Interviewer: The target is a putative bacterial endonuclease: MFTVYVLHCPSYNKIYIGFTSDLESRLKSHNIFASKGWTIKFRPWVLIYTEEYTSKAEAMKREKNFKGAKGRAEIWNMIKLRKDN

The starting antibody Fv is: VH: QVQLLESGGKLVKPGGSLRLSCAASGFTLRRYYMIWIRQAPGKGLEWISYIYPYSDYAIYADSLMGRFTISRDNAKNSLYLQMNSLRTEDTAVYYCARGLAPQSIPRGGGGYYDHWGQGTLVTVSS VL: DIVMTQSPLSLPVTPGEPASISCRSSQSFVPLFGHYGLEWYLQKPGQSPQLLIYLASKRASGVPDRFSGSGSGTDFTLKISRVEAEDAGVYYCMQSLKNPDTFGGGTKVEIK

This is the structural model for those sequences.
């Protein structure tokens, strides 16, 4: 089981798109345990979206599509709709 | 198998405080959006708050912000609602509900509420 | 906030007959990831609400196929193809597209 996921950092208004076979461990890495990488600069991260796949290849393809302009626009529209009234 | 059980509802005077509890069983509460909803006697449903999975980040109804605080205790697999400065208008049955797991069908917000507790009655009266 | 308006407010139905409940939103829904964030709940007398329909048209686990949901834009409908006595209660729609989540005022279905 592979998860394509989207994180949002409300404080810096950043998003991160990735995929993993172990979501909980990956979230702990992003928010707590990693000592390098871009995501540590913008902690804390909130998990806002996931999709699950049985195939690694399908998950990788979906992640790549999500990182494109259309995918990012849809994510930002979701964030806009879920932000404060 | 999935069960939610609210407790702590009682009669309180205006201006008082009360903490509601919601015990979860049959699932790991930390992995889901969790929601509080209320229903005043003879009235419809009103969303109060939800808390994000894997975090303490929470969103509140504007009219209740500052008086109510949602929280969870992952070790006890329990959800809480701390209510302060209670008013007669807060008289309602309070429900906890389970929202989306992030590994579920894509959607925004806390999503749809697939399991509800039985509710606990809070009465605010002199 | 998005205001959800249900009609009718009260719906007496003879067992075996169809029923239809309307839910209209104050703002047009755009699909998010291909789905409309609109749900239907049933609150039977003396019970807590239960999920019937999610994402406008998908039946929740254990919900009979006599229940169906449809709609787009501002207009959404719940249909019961043949009403049974156990279907009595108050039906609520809810939008889950934009914070805050908001419910319709309810439609009371009574079985004769």
């Amino acid at each position: 089981m592979f998860t394509v996921y989207v994180l949002h950092c409300p404080s810096y208004n950043k998003i991160y798109i990735g995929f993993t076979s172990d979501l909980e461990s990956r979230l702990k890495s992003h928010n707590i345990f990693a000592s390098k990488g871009w995501t540590i600069k913008f902690r804390p991260w909130v998990l806002i979206y996931t999709e699950e796949y049985t195939s690694k290849a399908e998950a990788m393809k979906r992640e790549k599509n999500f990182k494109g302009a259309k995918g990012r626009a849809e994510i930002w529209n979701m964030i806009k709709l879920r932000k404060d009234n | 198998q999935v069960q939610l059980l609210e407790s702590g509802g009682k009669l309180v005077k205006p201006g008082g405080s009360l903490r509601l509890s919601c015990a979860a069983s049959g699932f790991t509460l930390r992995r889901y959006y969790m929601i509080w909803i209320r229903q005043a006697p003879g009235k419809g449903l009103e969303w109060i708050s939800y808390i994000y999975p894997y975090s303490d980040y929470a969103i509140y109804a504007d009219s209740l912000m500052g008086r109510f605080t949602i929280s969870r205790d992952n070790a006890k697999n329990s959800l809480y609602l701390q209510m302060n400065s209670l008013r007669t208008e807060d008289t309602a049955v309070y429900y906890c509900a389970r929202g989306l797991a992030p590994q579920s069908i894509p959607r925004g917000g806390g999503g749809y509420y697939d399991h509800w507790g039985q509710g606990t009655l809070v009465t605010v009266s002199s | 906030d998005i205001v959800m308006t249900q009609s009718p407010l009260s719906l007496p139905v003879t067992p075996g007959e169809p029923a239809s409940i309307s839910c209209r939103s104050s703002q047009s829904f755009v699909p998010l990831f291909g789905h409309y964030g609109l749900e239907w709940y049933l609150q039977k007398p003396g019970q807590s609400p239960q999920l019937l329909i999610y994402l406008a048209s998908k039946r929740a686990s254990g919900v009979p196929d006599r229940f169906s949901g449809s709609g787009s834009g501002t207009d959404f409908t719940l249909k019961i193809s043949r009403v049974e006595a156990e279907d009595a209660g108050v039906y609520y729609c809810m939008q889950s597209l934009k914070n805050p989540d908001t419910f319709g005022g309810g439609t009371k279905v009574e079985i004769k």

Where do they meet?

Designer: The heavy chain covers the target's V46–E52 strand and the helix bearing E24. The light chain reaches the helical stretch from E74 to R82. Numbering is sequential along each chain. All structures and binding effects here are computed, not measured.

Interviewer: A colleague thinks heavy Y33T weakens binding. Do you agree?

Designer: Yes, it is predicted to be far weaker. This CDR-H1 tyrosine only grazes target L47 and I48, yet with threonine no reliable pose emerges. The ring may support the surrounding loops.

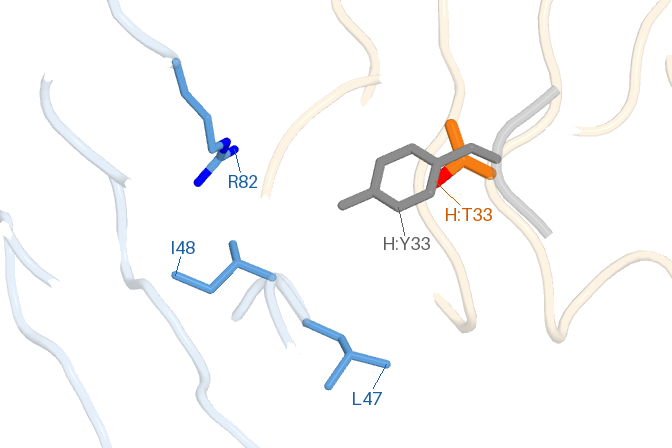
Heavy Y33T near target L47, I48 and R82, with the old side chain gray, the new orange and the target blue. In every panel, a dashed line is a polar contact in that particular model; only those that persist from model to model count as bonds in the text.

Interviewer: How does heavy Y57R stack up against the best design so far, still the original?

Designer: Behind it, in the predictions. In CDR-H2, the tyrosine rests on target P10 and V46, and the mutant's placement is uncertain. A flexible, charged arginine probably suits that nonpolar patch poorly.

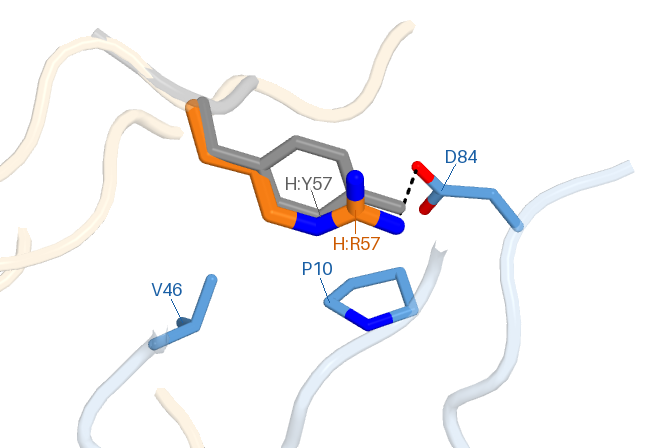
Heavy Y57R with target P10, V46 and D84.

Interviewer: Should heavy R30N+Y54A enhance or reduce affinity?

Designer: It is expected to reduce it sharply. R30 in CDR-H1 forms a salt bridge with target E24, while Y54 in CDR-H2 lies against E24, L27 and L47. The mutant gives up both charge and ring and has no dependable pose. Either loss could be responsible.

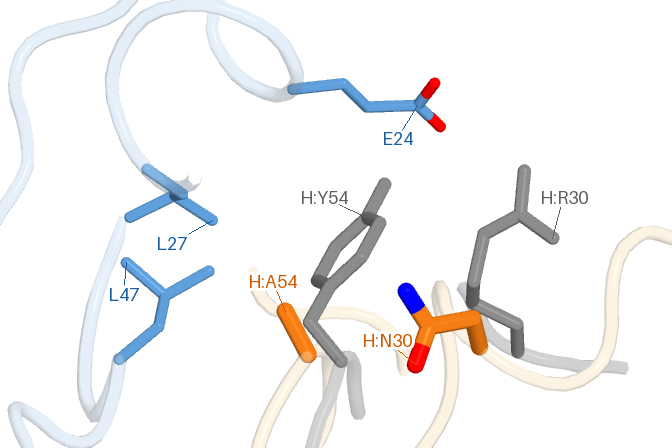
Heavy R30N+Y54A with target E24, L27 and L47.

Interviewer: Is light G34S likely to strengthen binding?

Designer: No, predicted binding falls steeply, with no convincing pose. This glycine makes no lasting target contact, so contacts don't explain it. Perhaps CDR-L1 needs a backbone shape that glycine adopts most easily.

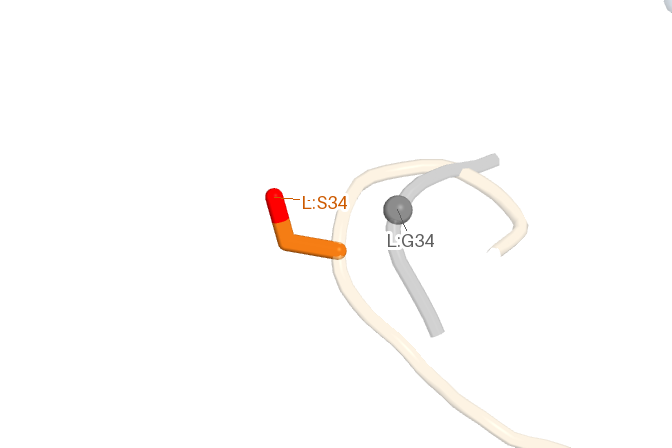
Light G34S, overlaid on the earlier design's pose, with no target residue close enough to draw.

Interviewer: Would heavy L100G+G109L be a step backward?

Designer: No, a predicted step forward, and both CDR-H3 replacements are kept. Position 100 makes no stable target contact either way. At 109, a glycine skimming target R82 becomes a leucine against I48. Heavy Y52 also gains I48, while heavy P102 loses its packing on L47. Added nonpolar contact may help, though neither replacement is tested alone.

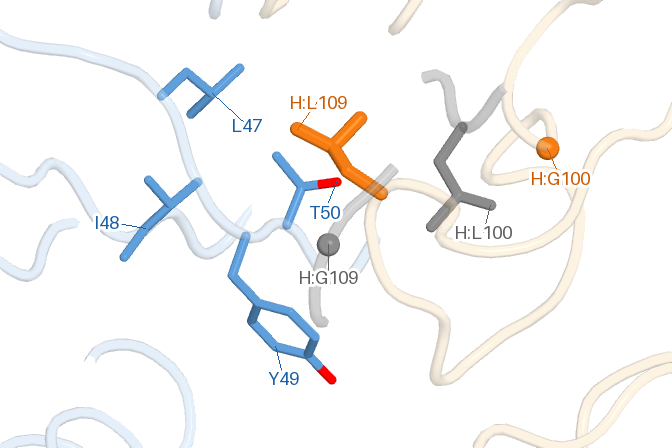
Heavy L100G+G109L with target L47 through T50, the old binder overlaid on the new pose.

Interviewer: True or false: heavy Y50D and this new best design bind about equally?

Designer: True, as modelled. The tyrosine, at CDR-H2, leans on target R82 and hydrogen-bonds to it, whereas aspartate makes no consistent contact despite its complementary charge. That interaction seems dispensable, but with no gain, tyrosine stays.

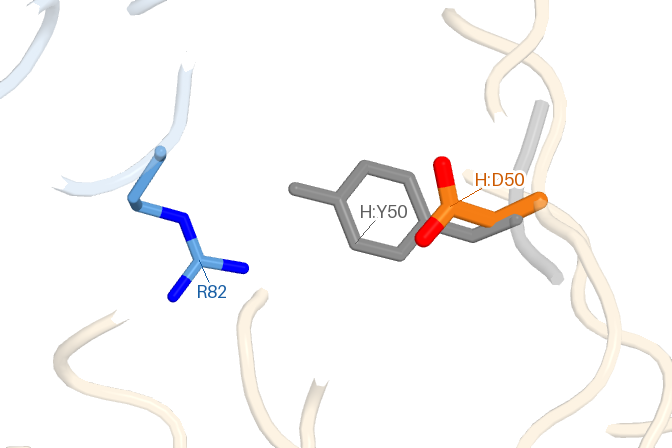
Heavy Y50D with target R82.

Interviewer: My colleague suspects heavy Y33L+P53K binds more poorly. Your opinion?

Designer: The prediction agrees. Leucine loses Y33's faint contact with target L47 and I48. In CDR-H2, where proline only brushes L47, lysine presses against it and hydrogen-bonds to target T50. Heavy Y52, Y54 and Y57 gain contacts too. Losing the aromatic ring or proline's rigidity may outweigh all that.

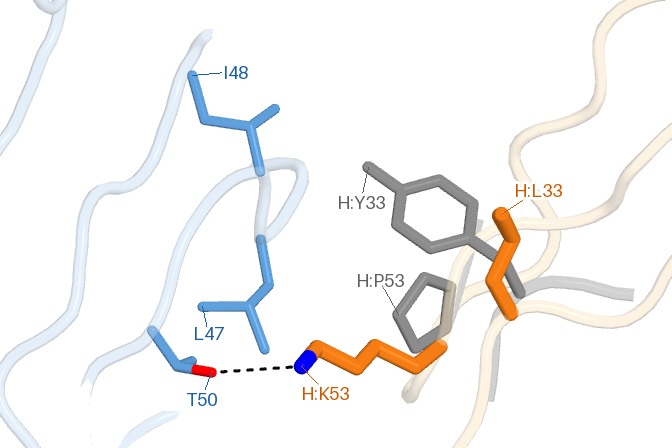
Heavy Y33L+P53K with target L47, I48 and T50.

Interviewer: How does heavy P102I+G108D compare?

Designer: It is predicted to fall far behind. In CDR-H3, proline's slight contact with target T50 and E52 gives way to isoleucine packing along L47, Y49 and T50. Aspartate, like the glycine, hardly reaches Y49. Heavy R107 gains a salt bridge to target E51 but nears the positive R62. Repulsion or altered loop geometry could be the cost.

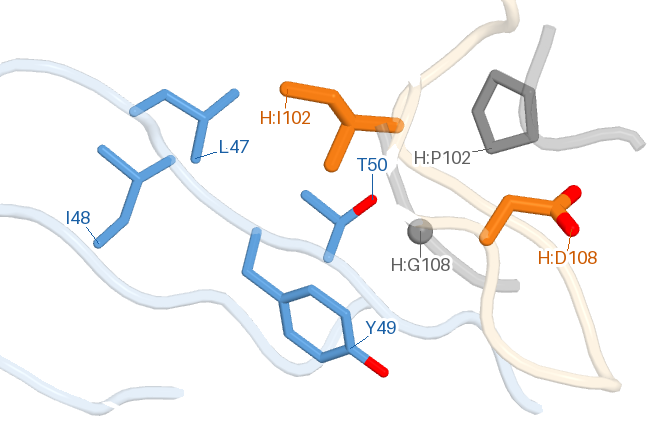
Heavy P102I+G108D with target L47 through T50, the old binder overlaid on the new pose.

Interviewer: Is heavy Y33W+A101L expected to enhance or reduce affinity?

Designer: Neither, so it isn't kept. Tryptophan settles against target I48, which tyrosine only grazes. In CDR-H3, leucine just reaches target E52, where alanine has no regular contact. Alongside the threonine and leucine mutants at 33, this suggests that position prefers an aromatic ring.

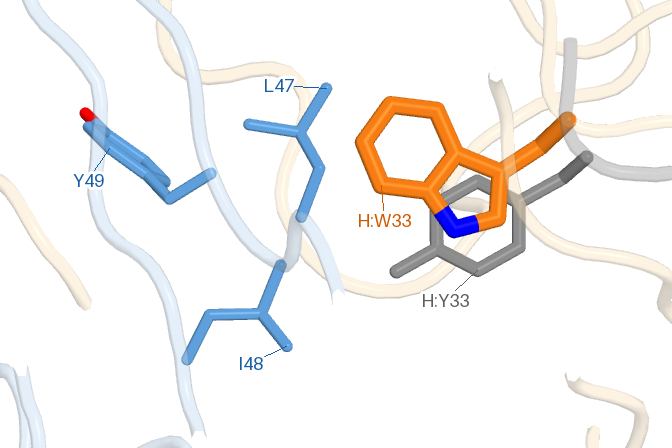
Heavy Y33W with target L47, I48 and Y49.

Interviewer: Is light D101F likely to tighten binding?

Designer: Yes, the predicted gain is large, and it is carried forward. This CDR-L3 position trades a salt bridge with target R82 for a ring packed against it. Arginine's flat, charged end and hydrocarbon stem can both suit an aromatic partner, while burying aspartate costs hydration.

The heavy chain adjusts too: Q103 hydrogen-bonds to target T3, P102 regains L47, and R30 nears the like-charged K28. Heavy Y50 loses its hydrogen bond to R82, and Y52 its packing on I48.

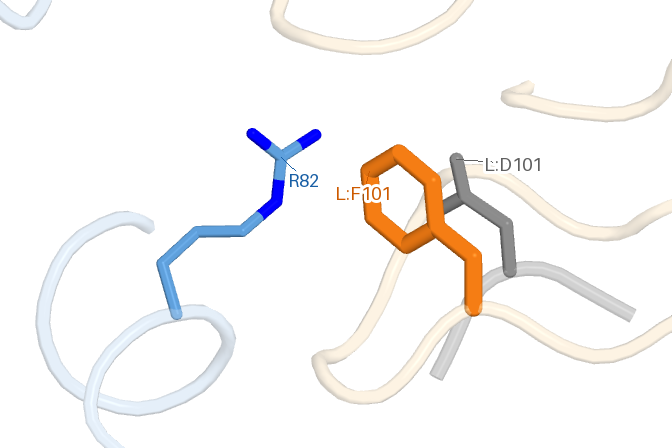
Light D101F with target R82.

Interviewer: Would heavy Y52G+light S96L set that design back?

Designer: Yes, modelled binding worsens greatly. Glycine removes the CDR-H2 ring covering target V46. At 96 in CDR-L3, the backbone hydrogen bond to target R82 survives. Heavy Y57 also loses P10, and heavy R107 its bond to T50's backbone. The missing ring is a plausible cause, but leucine's bulk may contribute.

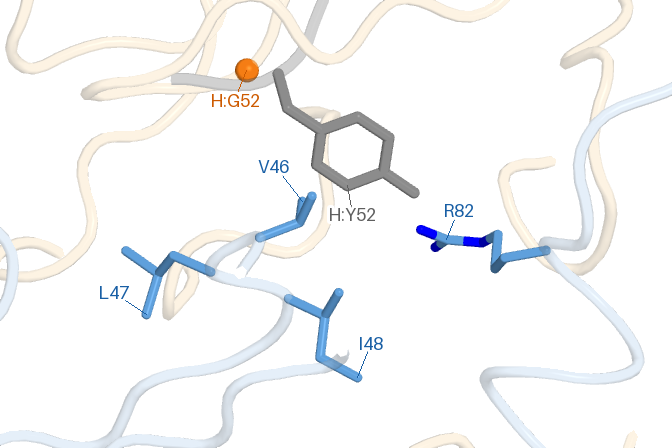
Heavy Y52G with target V46, L47, I48 and R82.

Interviewer: Heavy Y54W+light F33Y binds about as well as the best design so far. True or false?

Designer: False; it is predicted to bind far worse, with no trustworthy pose. Heavy Y54 fits against target E24, L27 and L47. Light F33, in CDR-L1, nestles among Y49, F66, E74, I75 and M78. A larger ring could crowd the first site, or a hydroxyl could disturb the largely nonpolar second.

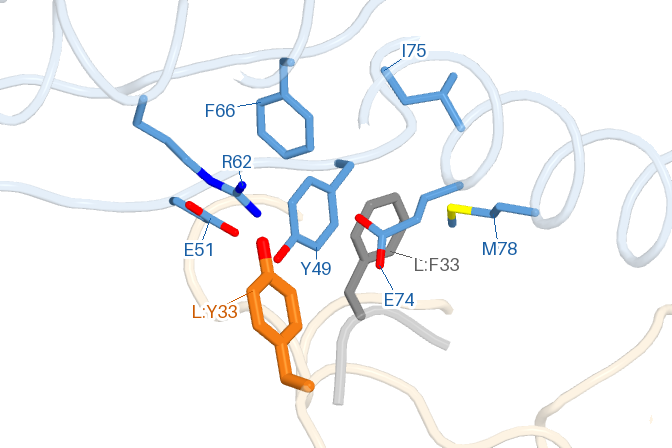
Light F33Y, overlaid on the earlier design's pose, with target residues including Y49, F66, E74, I75 and M78.

Interviewer: My colleague expects weaker binding from light K98M. Is that so?

Designer: No, computed binding is comparable, and lysine stays. Both side chains lie against target L81 from CDR-L3, so chain length probably matters more than charge. Heavy R107 loses its T50 contacts without evident cost.

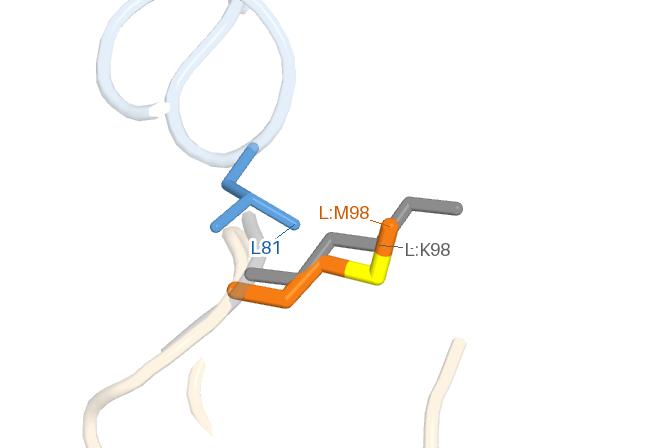
Light K98M with target L81.

Interviewer: Where does heavy R107F stand?

Designer: Roughly level in the predictions, so arginine remains. From CDR-H3, it lies on target Y49 and T50, hydrogen-bonding to Y49 and T50's backbone. Phenylalanine instead spreads across L47 through T50, while heavy P102 gains L23 and heavy G108 bonds to R82. The new contacts may simply offset the lost hydrogen bonds.

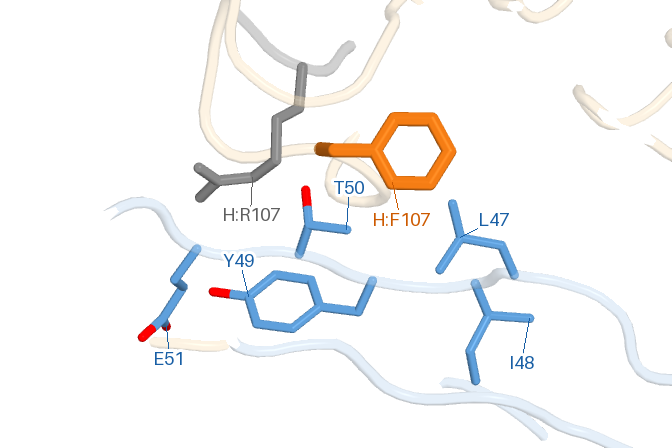
Heavy R107F with target L47 through E51.

Interviewer: Does light S96R enhance or reduce affinity?

Designer: A large reduction is expected. Serine's backbone hydrogen-bonds to target R82, but arginine keeps no firm contact. Heavy Y33 and Y52 gain contacts around I48, while heavy P102 loses L47 and Q103 loses T3. Bulk or positive charge near R82 may be unwelcome. The earlier mutant carrying leucine here is also consistent with a size limit.

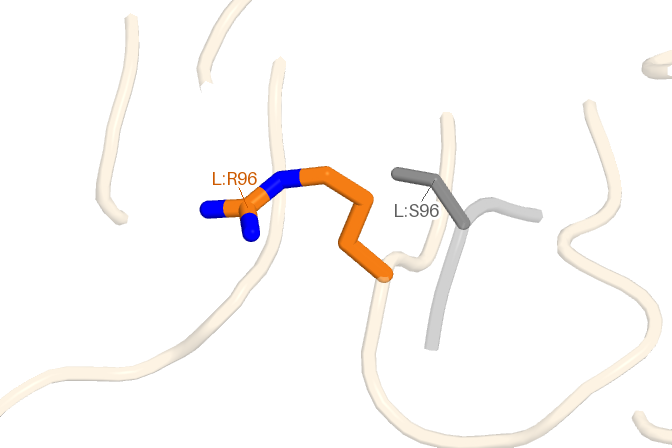
Light S96R, with no target residue close enough to draw.

Interviewer: Is heavy Y52F+L109G likely to improve binding?

Designer: No, it is predicted to weaken it. Phenylalanine still covers target V46. Glycine keeps the backbone bond to target R82 but loses the leucine's packing, by now on Y49. Heavy G108 gains a bond to R82, and heavy R107 loses packing on T50. This fits a useful leucine at 109, although Y52's missing hydroxyl could also matter.

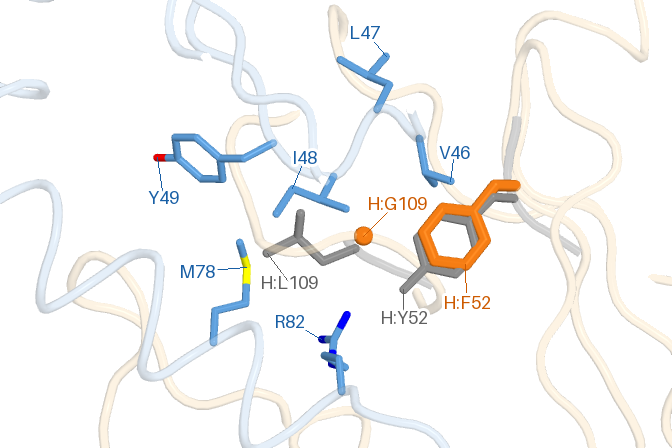
Heavy Y52F+L109G with target V46 through Y49, M78 and R82.

Interviewer: Which design is best overall?

Designer: The one with heavy L100G+G109L+light D101F, predicted to bind far better than the start, with a confidently modelled interface: VH: QVQLLESGGKLVKPGGSLRLSCAASGFTLRRYYMIWIRQAPGKGLEWISYIYPYSDYAIYADSLMGRFTISRDNAKNSLYLQMNSLRTEDTAVYYCARGGAPQSIPRGLGGYYDHWGQGTLVTVSS VL: DIVMTQSPLSLPVTPGEPASISCRSSQSFVPLFGHYGLEWYLQKPGQSPQLLIYLASKRASGVPDRFSGSGSGTDFTLKISRVEAEDAGVYYCMQSLKNPFTFGGGTKVEIK

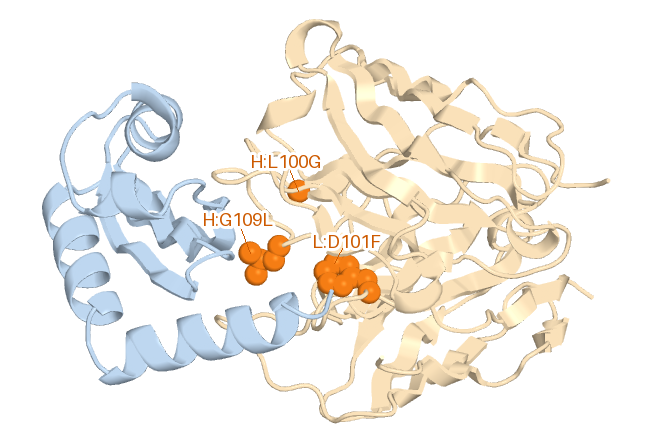
The final complex, target pale blue and binder pale orange, with changed side chains as orange spheres.

Interviewer: What does this target want from a binder?

Designer: The predictions most clearly favor an aromatic ring at light 101 against target R82, with light 96, 97 and 99 hydrogen-bonding nearby and a long side chain at light 98 beside L81. They favor keeping light F33 in its nonpolar pocket and heavy tyrosines 52, 54 and 57 over target V46, L47 and P10. Heavy R30 and R31 supply positive charge for target E24. Along the strand, leucine at heavy 109 looks useful alongside glycine at 100, and heavy 107 accepts arginine or phenylalanine. Several of these preferences rest on paired replacements.

The predictions argue against shrinking heavy Y33, putting arginine at heavy 57, enlarging light S96, or replacing light G34. Mutants that replace heavy P53 or P102 also fare worse despite added contacts, so preserving loop shape appears to matter as much as touching more of the target.